# Nanobody mutations against a Vibrio DUF2000 protein

The target was a DUF2000 domain-containing protein from Vibrio.

Target sequence: MESNKCVLVIDKELSLGVIANTAAVLTLSLGKVHPELVGESIINRDGGEHLGITRIPIPILASSSDEIKIIRDKLQPVTTLVDFSNVAKGTKNYQEYSSAIAGTEAKDIEYLGIAVYGDKKVIAKYTGNMRLMR

Starting nanobody (VHH), numbered sequentially along the chain: QVQLVESGGGLVQAGGSLRLSCGASGTISSFNIVGWYRQASGKQRELVASIFKLGGIEYADSVKGRFTISRDNAKNTVYLQMNSLKPEDTAVYYCKAGEVRGGEPYEYWGQGTQVTVSS

All structures and binding outcomes described here were computed, and none was measured in an experiment.

## Round 1: F52Y

Phe52, in the binder's CDR2, rested against the target's Val33, His34 and Thr80. Replacing it with tyrosine left predicted affinity essentially unchanged, and the starting design remained the template for further mutations. Tyr52 touched the same residues, which suggested that the ring made the useful contact and the hydroxyl added little.

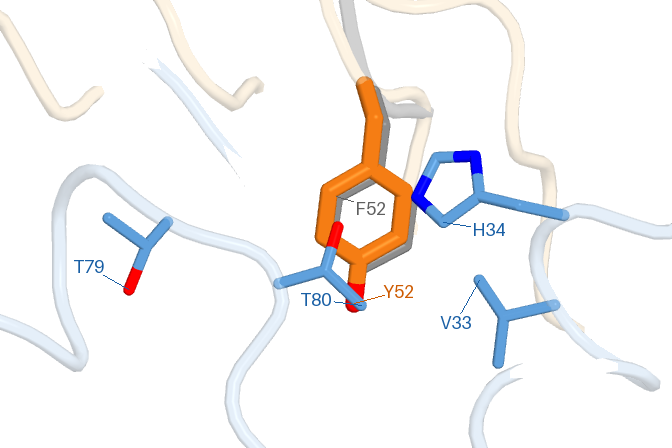
F52Y beside target Val33, His34, Thr79 and Thr80, with the old side chain in gray, the new one in orange and target residues in blue. Each close-up shows one of several predicted models, with close polar atoms joined by dashes; the description keeps to bonds found in a majority of the models.

## Round 2: F52V, G98P and E107D

The binder's Phe52 ring was exchanged for valine, alongside two CDR3 mutations. Gly98 had grazed the target's Pro77 and Val78, and Glu107 had leaned on Pro77. The result was a large predicted loss, and the template was kept. The variant could not be placed reliably on the target. Shorter side chains at 52 and 107, or a rigid proline at 98, could each have been responsible.

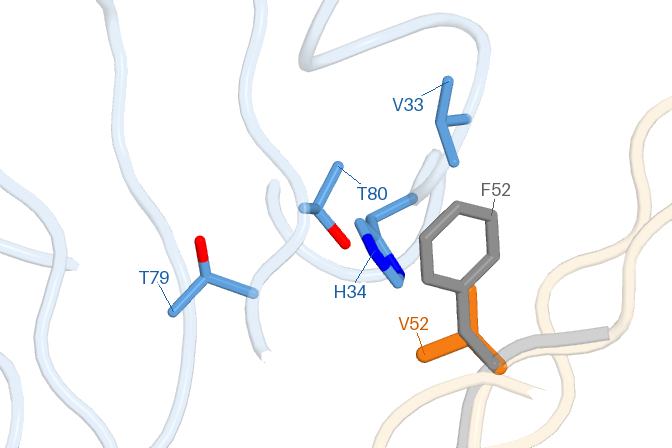
F52V overlaid on the template's pose, with target Val33, His34, Thr79 and Thr80.

## Round 3: G98S

Binder Gly98, at the edge of the target's Pro77–Val78 loop, was changed alone to serine. Predicted affinity fell sharply, so the glycine stayed. No dependable binding position emerged. Since even a small side chain was poorly tolerated, this position may have needed glycine's compactness or backbone freedom, which would also fit the proline result.

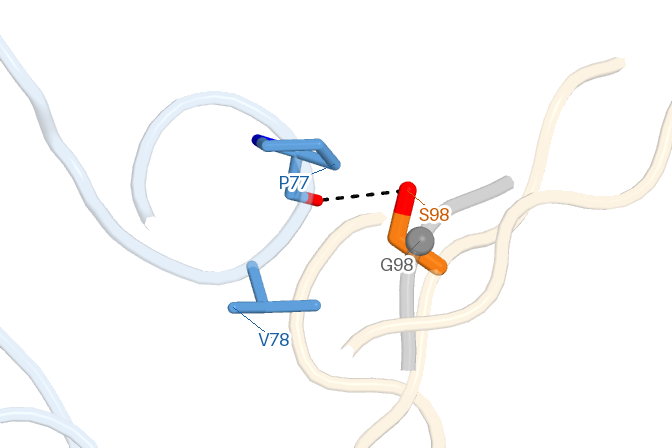
G98S with target Pro77 and Val78.

## Round 4: G55A

Gly55 in CDR2 made only glancing contact with the target's His34. With alanine there, predicted affinity was far lower, and the mutation was dropped. The modelled complex was too uncertain to assign contacts. Glycine can adopt backbone angles that strain other residues, so the added methyl group may have distorted the CDR2 turn.

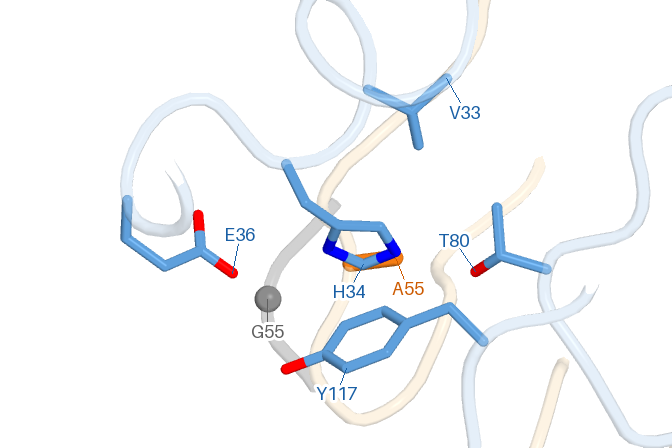
G55A overlaid on the template's pose, with target Val33, His34, Glu36, Thr80 and Tyr117.

## Round 5: F52Y, L54E and E104D

This round combined F52Y with mutations in CDR2 and CDR3. Binder Leu54 had lain against the target's Asn4, Tyr117 and Gly118, while Glu104 had formed a salt bridge with target Lys125 and a hydrogen bond with Tyr126. A large predicted loss followed, leaving the template unchanged.

The variant had no well-defined placement. F52Y had been neutral alone, which pointed to the other mutations without separating them. Glu54 may have put a charge in a partly buried site, and the shorter Asp104 may have fallen short of its partners.

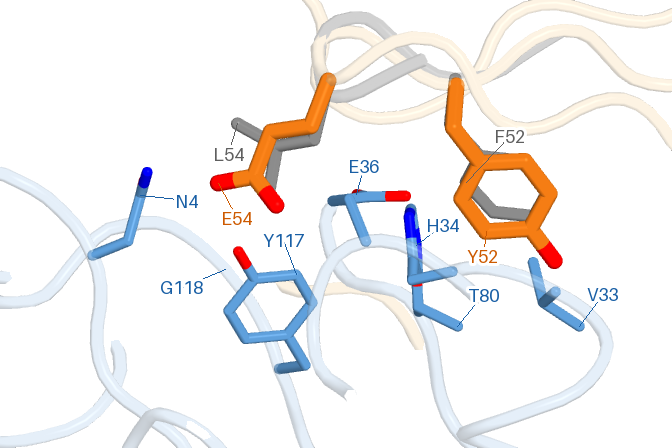
L54E and F52Y overlaid on the template's pose, with target Asn4, Val33, His34, Glu36, Thr80, Tyr117 and Gly118.

## Round 6: P105L

Pro105 in CDR3, which nestled against the target's Lys74, Val78 and Tyr126, became leucine. Predicted affinity fell steeply, and the proline was retained. The position of the mutant on the target was unresolved. Leucine is also hydrophobic, so the proline probably supplied something more specific, such as a compact shape or a restrained backbone.

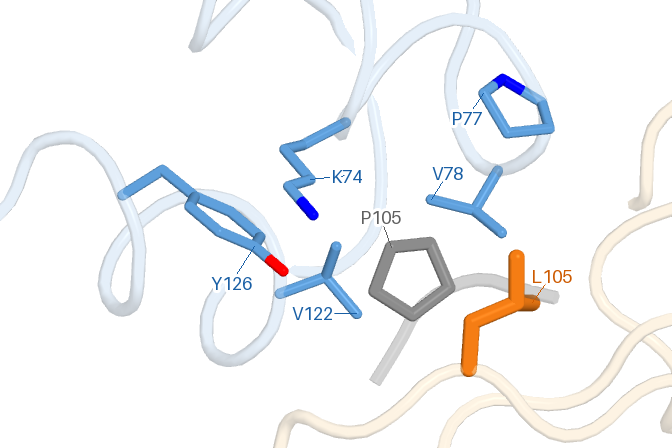
P105L with target Lys74, Pro77, Val78, Val122 and Tyr126.

## Round 7: F52I, L54A and E104L

These binder mutations replaced the ring beside target Val33 and His34, trimmed the leucine beside Asn4 and Tyr117, and removed the charge paired with Lys125. Predicted affinity was much lower, and none was adopted. No reliable complex was obtained. Lost packing in CDR2 and the lost salt bridge in CDR3 were both plausible causes.

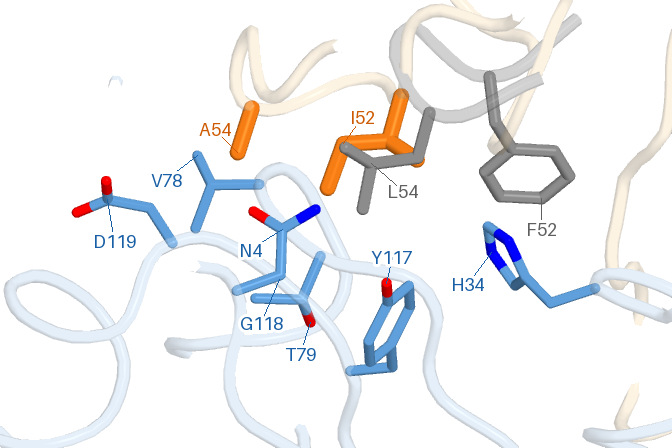
F52I and L54A with target Asn4, His34, Val78, Thr79, Tyr117, Gly118 and Asp119.

## Round 8: F52Y, L54Q and I57L

All three mutations lay in CDR2. Phe52 had contacted the target's Val33, His34 and Thr80, Leu54 had covered Asn4, Tyr117 and Gly118, and Ile57 had just reached Val33. Predicted affinity rose, and this variant became the template.

Tyr52 and Leu57 reproduced the earlier contacts. Gln54 preserved the leucine's packing and added a hydrogen bond to target Asn4. A neutral amide suits such a partly polar surface, so this bond was a likely contributor, although L54Q was not tested alone.

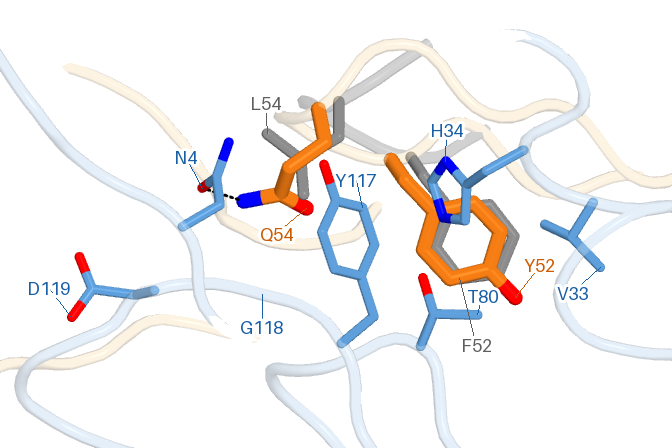
L54Q and F52Y with target Asn4, Val33, His34, Thr80, Tyr117, Gly118 and Asp119.

## Round 9: K53N

Lys53 in CDR2 had no persistent contact with the target. Substituting asparagine produced a predicted loss, so the lysine stayed. Asn53 did not engage the target either, but neighbouring Gln54 lost its hydrogen bond to target Asn4 and its contact with Gly118. The effect therefore appeared indirect, with Lys53 perhaps helping to hold the loop in position.

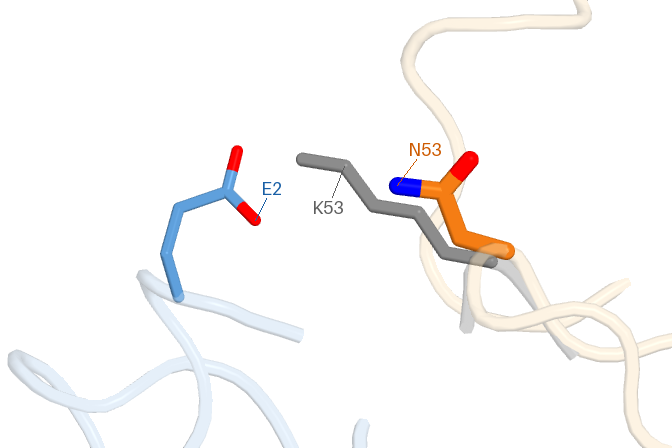
K53N with target Glu2.

## Round 10: G103D

Gly103 in CDR3, whose backbone was hydrogen-bonded to the target's Lys125, was changed to aspartate. Predicted affinity was higher, and the mutation was carried into the template.

Asp103 lay against target Lys121 and Lys125 and formed a salt bridge with the latter. Binder Val100 gained contact with target Asp119, and Pro105 with Val122. In exchange, the binder's Gln54 lost contact with Gly118, Pro105 lost Lys74, and Glu104 lost its hydrogen bond to Tyr126. Placing a negative charge beside this lysine-bearing helix probably outweighed those losses.

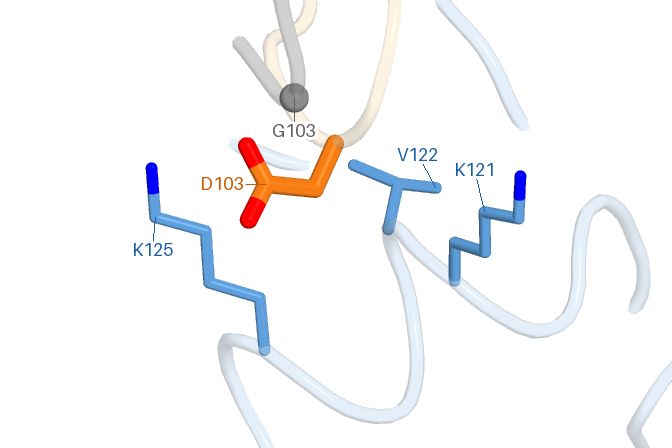
G103D with target Lys121, Val122 and Lys125.

## Round 11: G56Y, P105I and Y106R

In CDR2, Gly56 had made a backbone hydrogen bond to the target's His34. In CDR3, Pro105 had sat against target Val78 and Val122, and Tyr106 had brushed Val78. Mutating all three brought a large predicted loss, and the template stood.

The variant's binding position was uncertain. Removing Pro105 may have been enough, as it had been with leucine, but a bulky Tyr56 or a positive Arg106 could also have contributed.

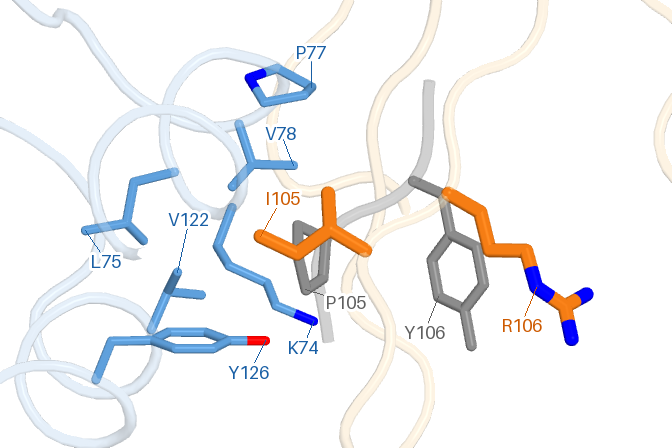
P105I and Y106R with target Lys74, Leu75, Pro77, Val78, Val122 and Tyr126.

## Round 12: V34L

The binder's Val34, in CDR1, did not consistently touch the target. With leucine in its place, predicted affinity held about level, and the mutation was not kept. Leu34 likewise stayed clear of the target, so a slightly larger hydrophobic side chain apparently had little to offer there.

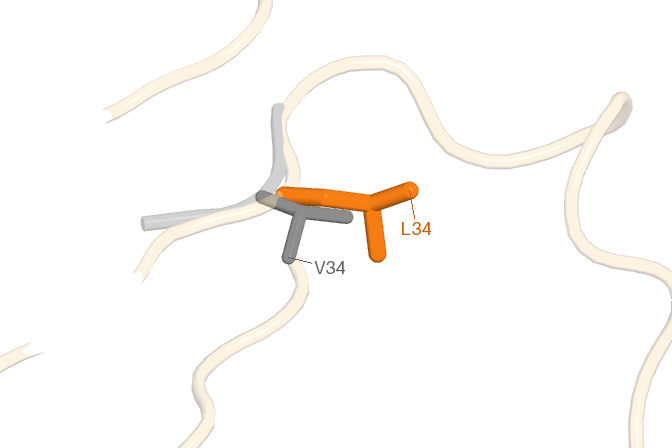
V34L, with no target residue close enough to be drawn.

## Round 13: E104F

Binder Glu104, which shared target Lys125 with Asp103, was replaced by phenylalanine. Predicted affinity fell, and the glutamate was retained.

Phe104 lay against Lys125 but could not form a salt bridge. Asp103 lost its own bridge as well, and the binder's Val100 and Pro105 lost contact with target Asp119 and Val122, respectively. The glutamate thus seemed to anchor this stretch of CDR3 in a way that nonpolar contact could not.

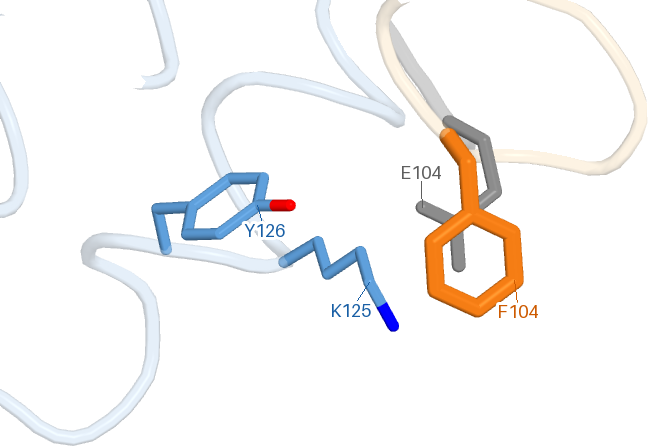
E104F with target Lys125 and Tyr126.

## Round 14: G102A

Gly102 in CDR3 lightly touched the target's Asp119 and Lys121. Changing it to alanine caused a large predicted loss, so the template was unaltered. The mutant could not be positioned with confidence. The glycine's faint contacts did not explain the result, but its flexibility may have let the loop present Asp103 and Glu104 to the target.

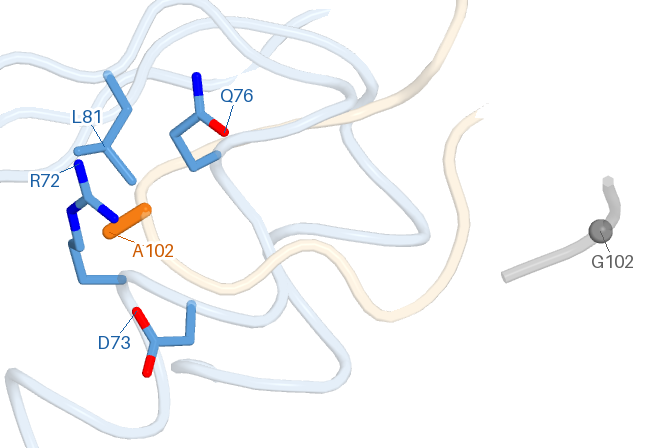
G102A overlaid on the template's pose, with target Arg72, Asp73, Gln76 and Leu81.

## Round 15: I33L, Y52D and V100A

Each CDR received a mutation. Binder Ile33 had lain along the target's Pro77, Val78 and Thr79, Tyr52 against Val33, His34 and Thr80, and Val100 against Val78, Asp119 and Val122. Predicted affinity was far lower, and the mutations were discarded.

No trustworthy complex resulted. Reshaping residue 33, swapping a ring for a charge at 52 and shrinking residue 100 could each have weakened hydrophobic packing, and their effects could not be separated.

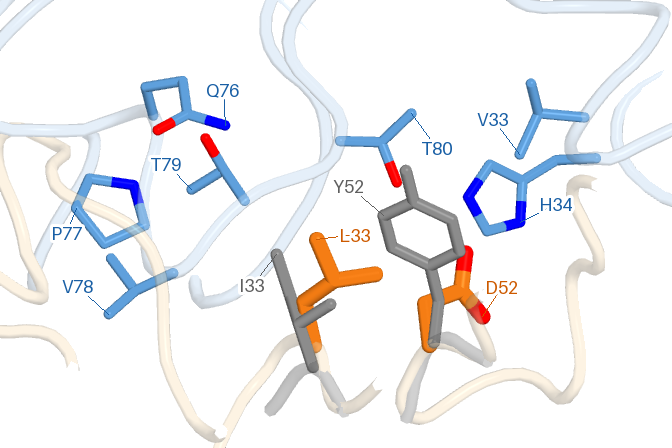
I33L and Y52D overlaid on the template's pose, with target Val33, His34, Gln76, Pro77, Val78, Thr79 and Thr80.

## The design carrying F52Y, L54Q, I57L and G103D

The template from round 10 was the best design overall. Its predicted affinity was far higher than that of the starting nanobody, and its interface was modelled with confidence.

Final sequence: QVQLVESGGGLVQAGGSLRLSCGASGTISSFNIVGWYRQASGKQRELVASIYKQGGLEYADSVKGRFTISRDNAKNTVYLQMNSLKPEDTAVYYCKAGEVRGDEPYEYWGQGTQVTVSS

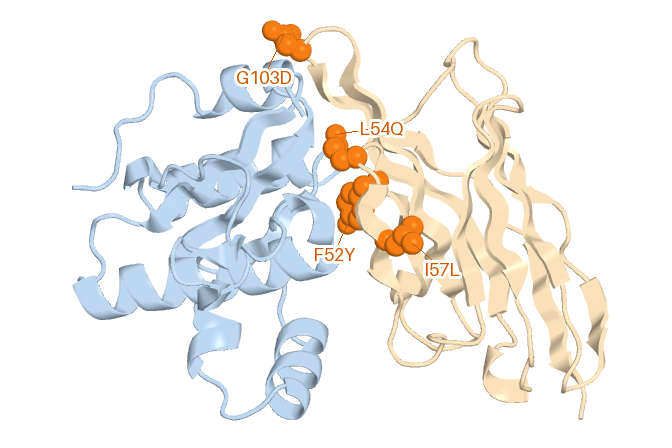
The final complex, with the target in pale blue, the binder in pale orange and side chains that differ from the start as orange spheres.

## What the predictions favored

The target's Pro77–Thr79 loop and nearby Val122 were covered by mostly compact, nonpolar binder residues: Ile33, Val100 and Pro105, flanked by Asn32 and Glu107. Against the target's Lys121 and Lys125, the predictions favored acidic side chains at both 103 and 104.

In CDR2, they favored an aromatic ring at 52 against target Val33, His34 and Thr80, with phenylalanine and tyrosine about equal. A neutral amide at 54 appeared to suit target Asn4 and Tyr117, though that evidence came from a combined mutation. The binder's Gly56 backbone was hydrogen-bonded to target His34, and framework Gln44 to the backbone of target Ala102. Binder Lys64 remained near the like-charged target Lys32, a possible repulsion that was not tested.

The predictions argued against adding side chains at binder Gly55, Gly98 or Gly102, replacing Pro105 with a larger aliphatic residue, changing Lys53 to asparagine, or trading the charge of Glu104 for a hydrophobic group. Residues with little direct contact often mattered, probably through loop shape. The glycine that proved worth replacing was Gly103, where the new side chain met an opposite charge on the target.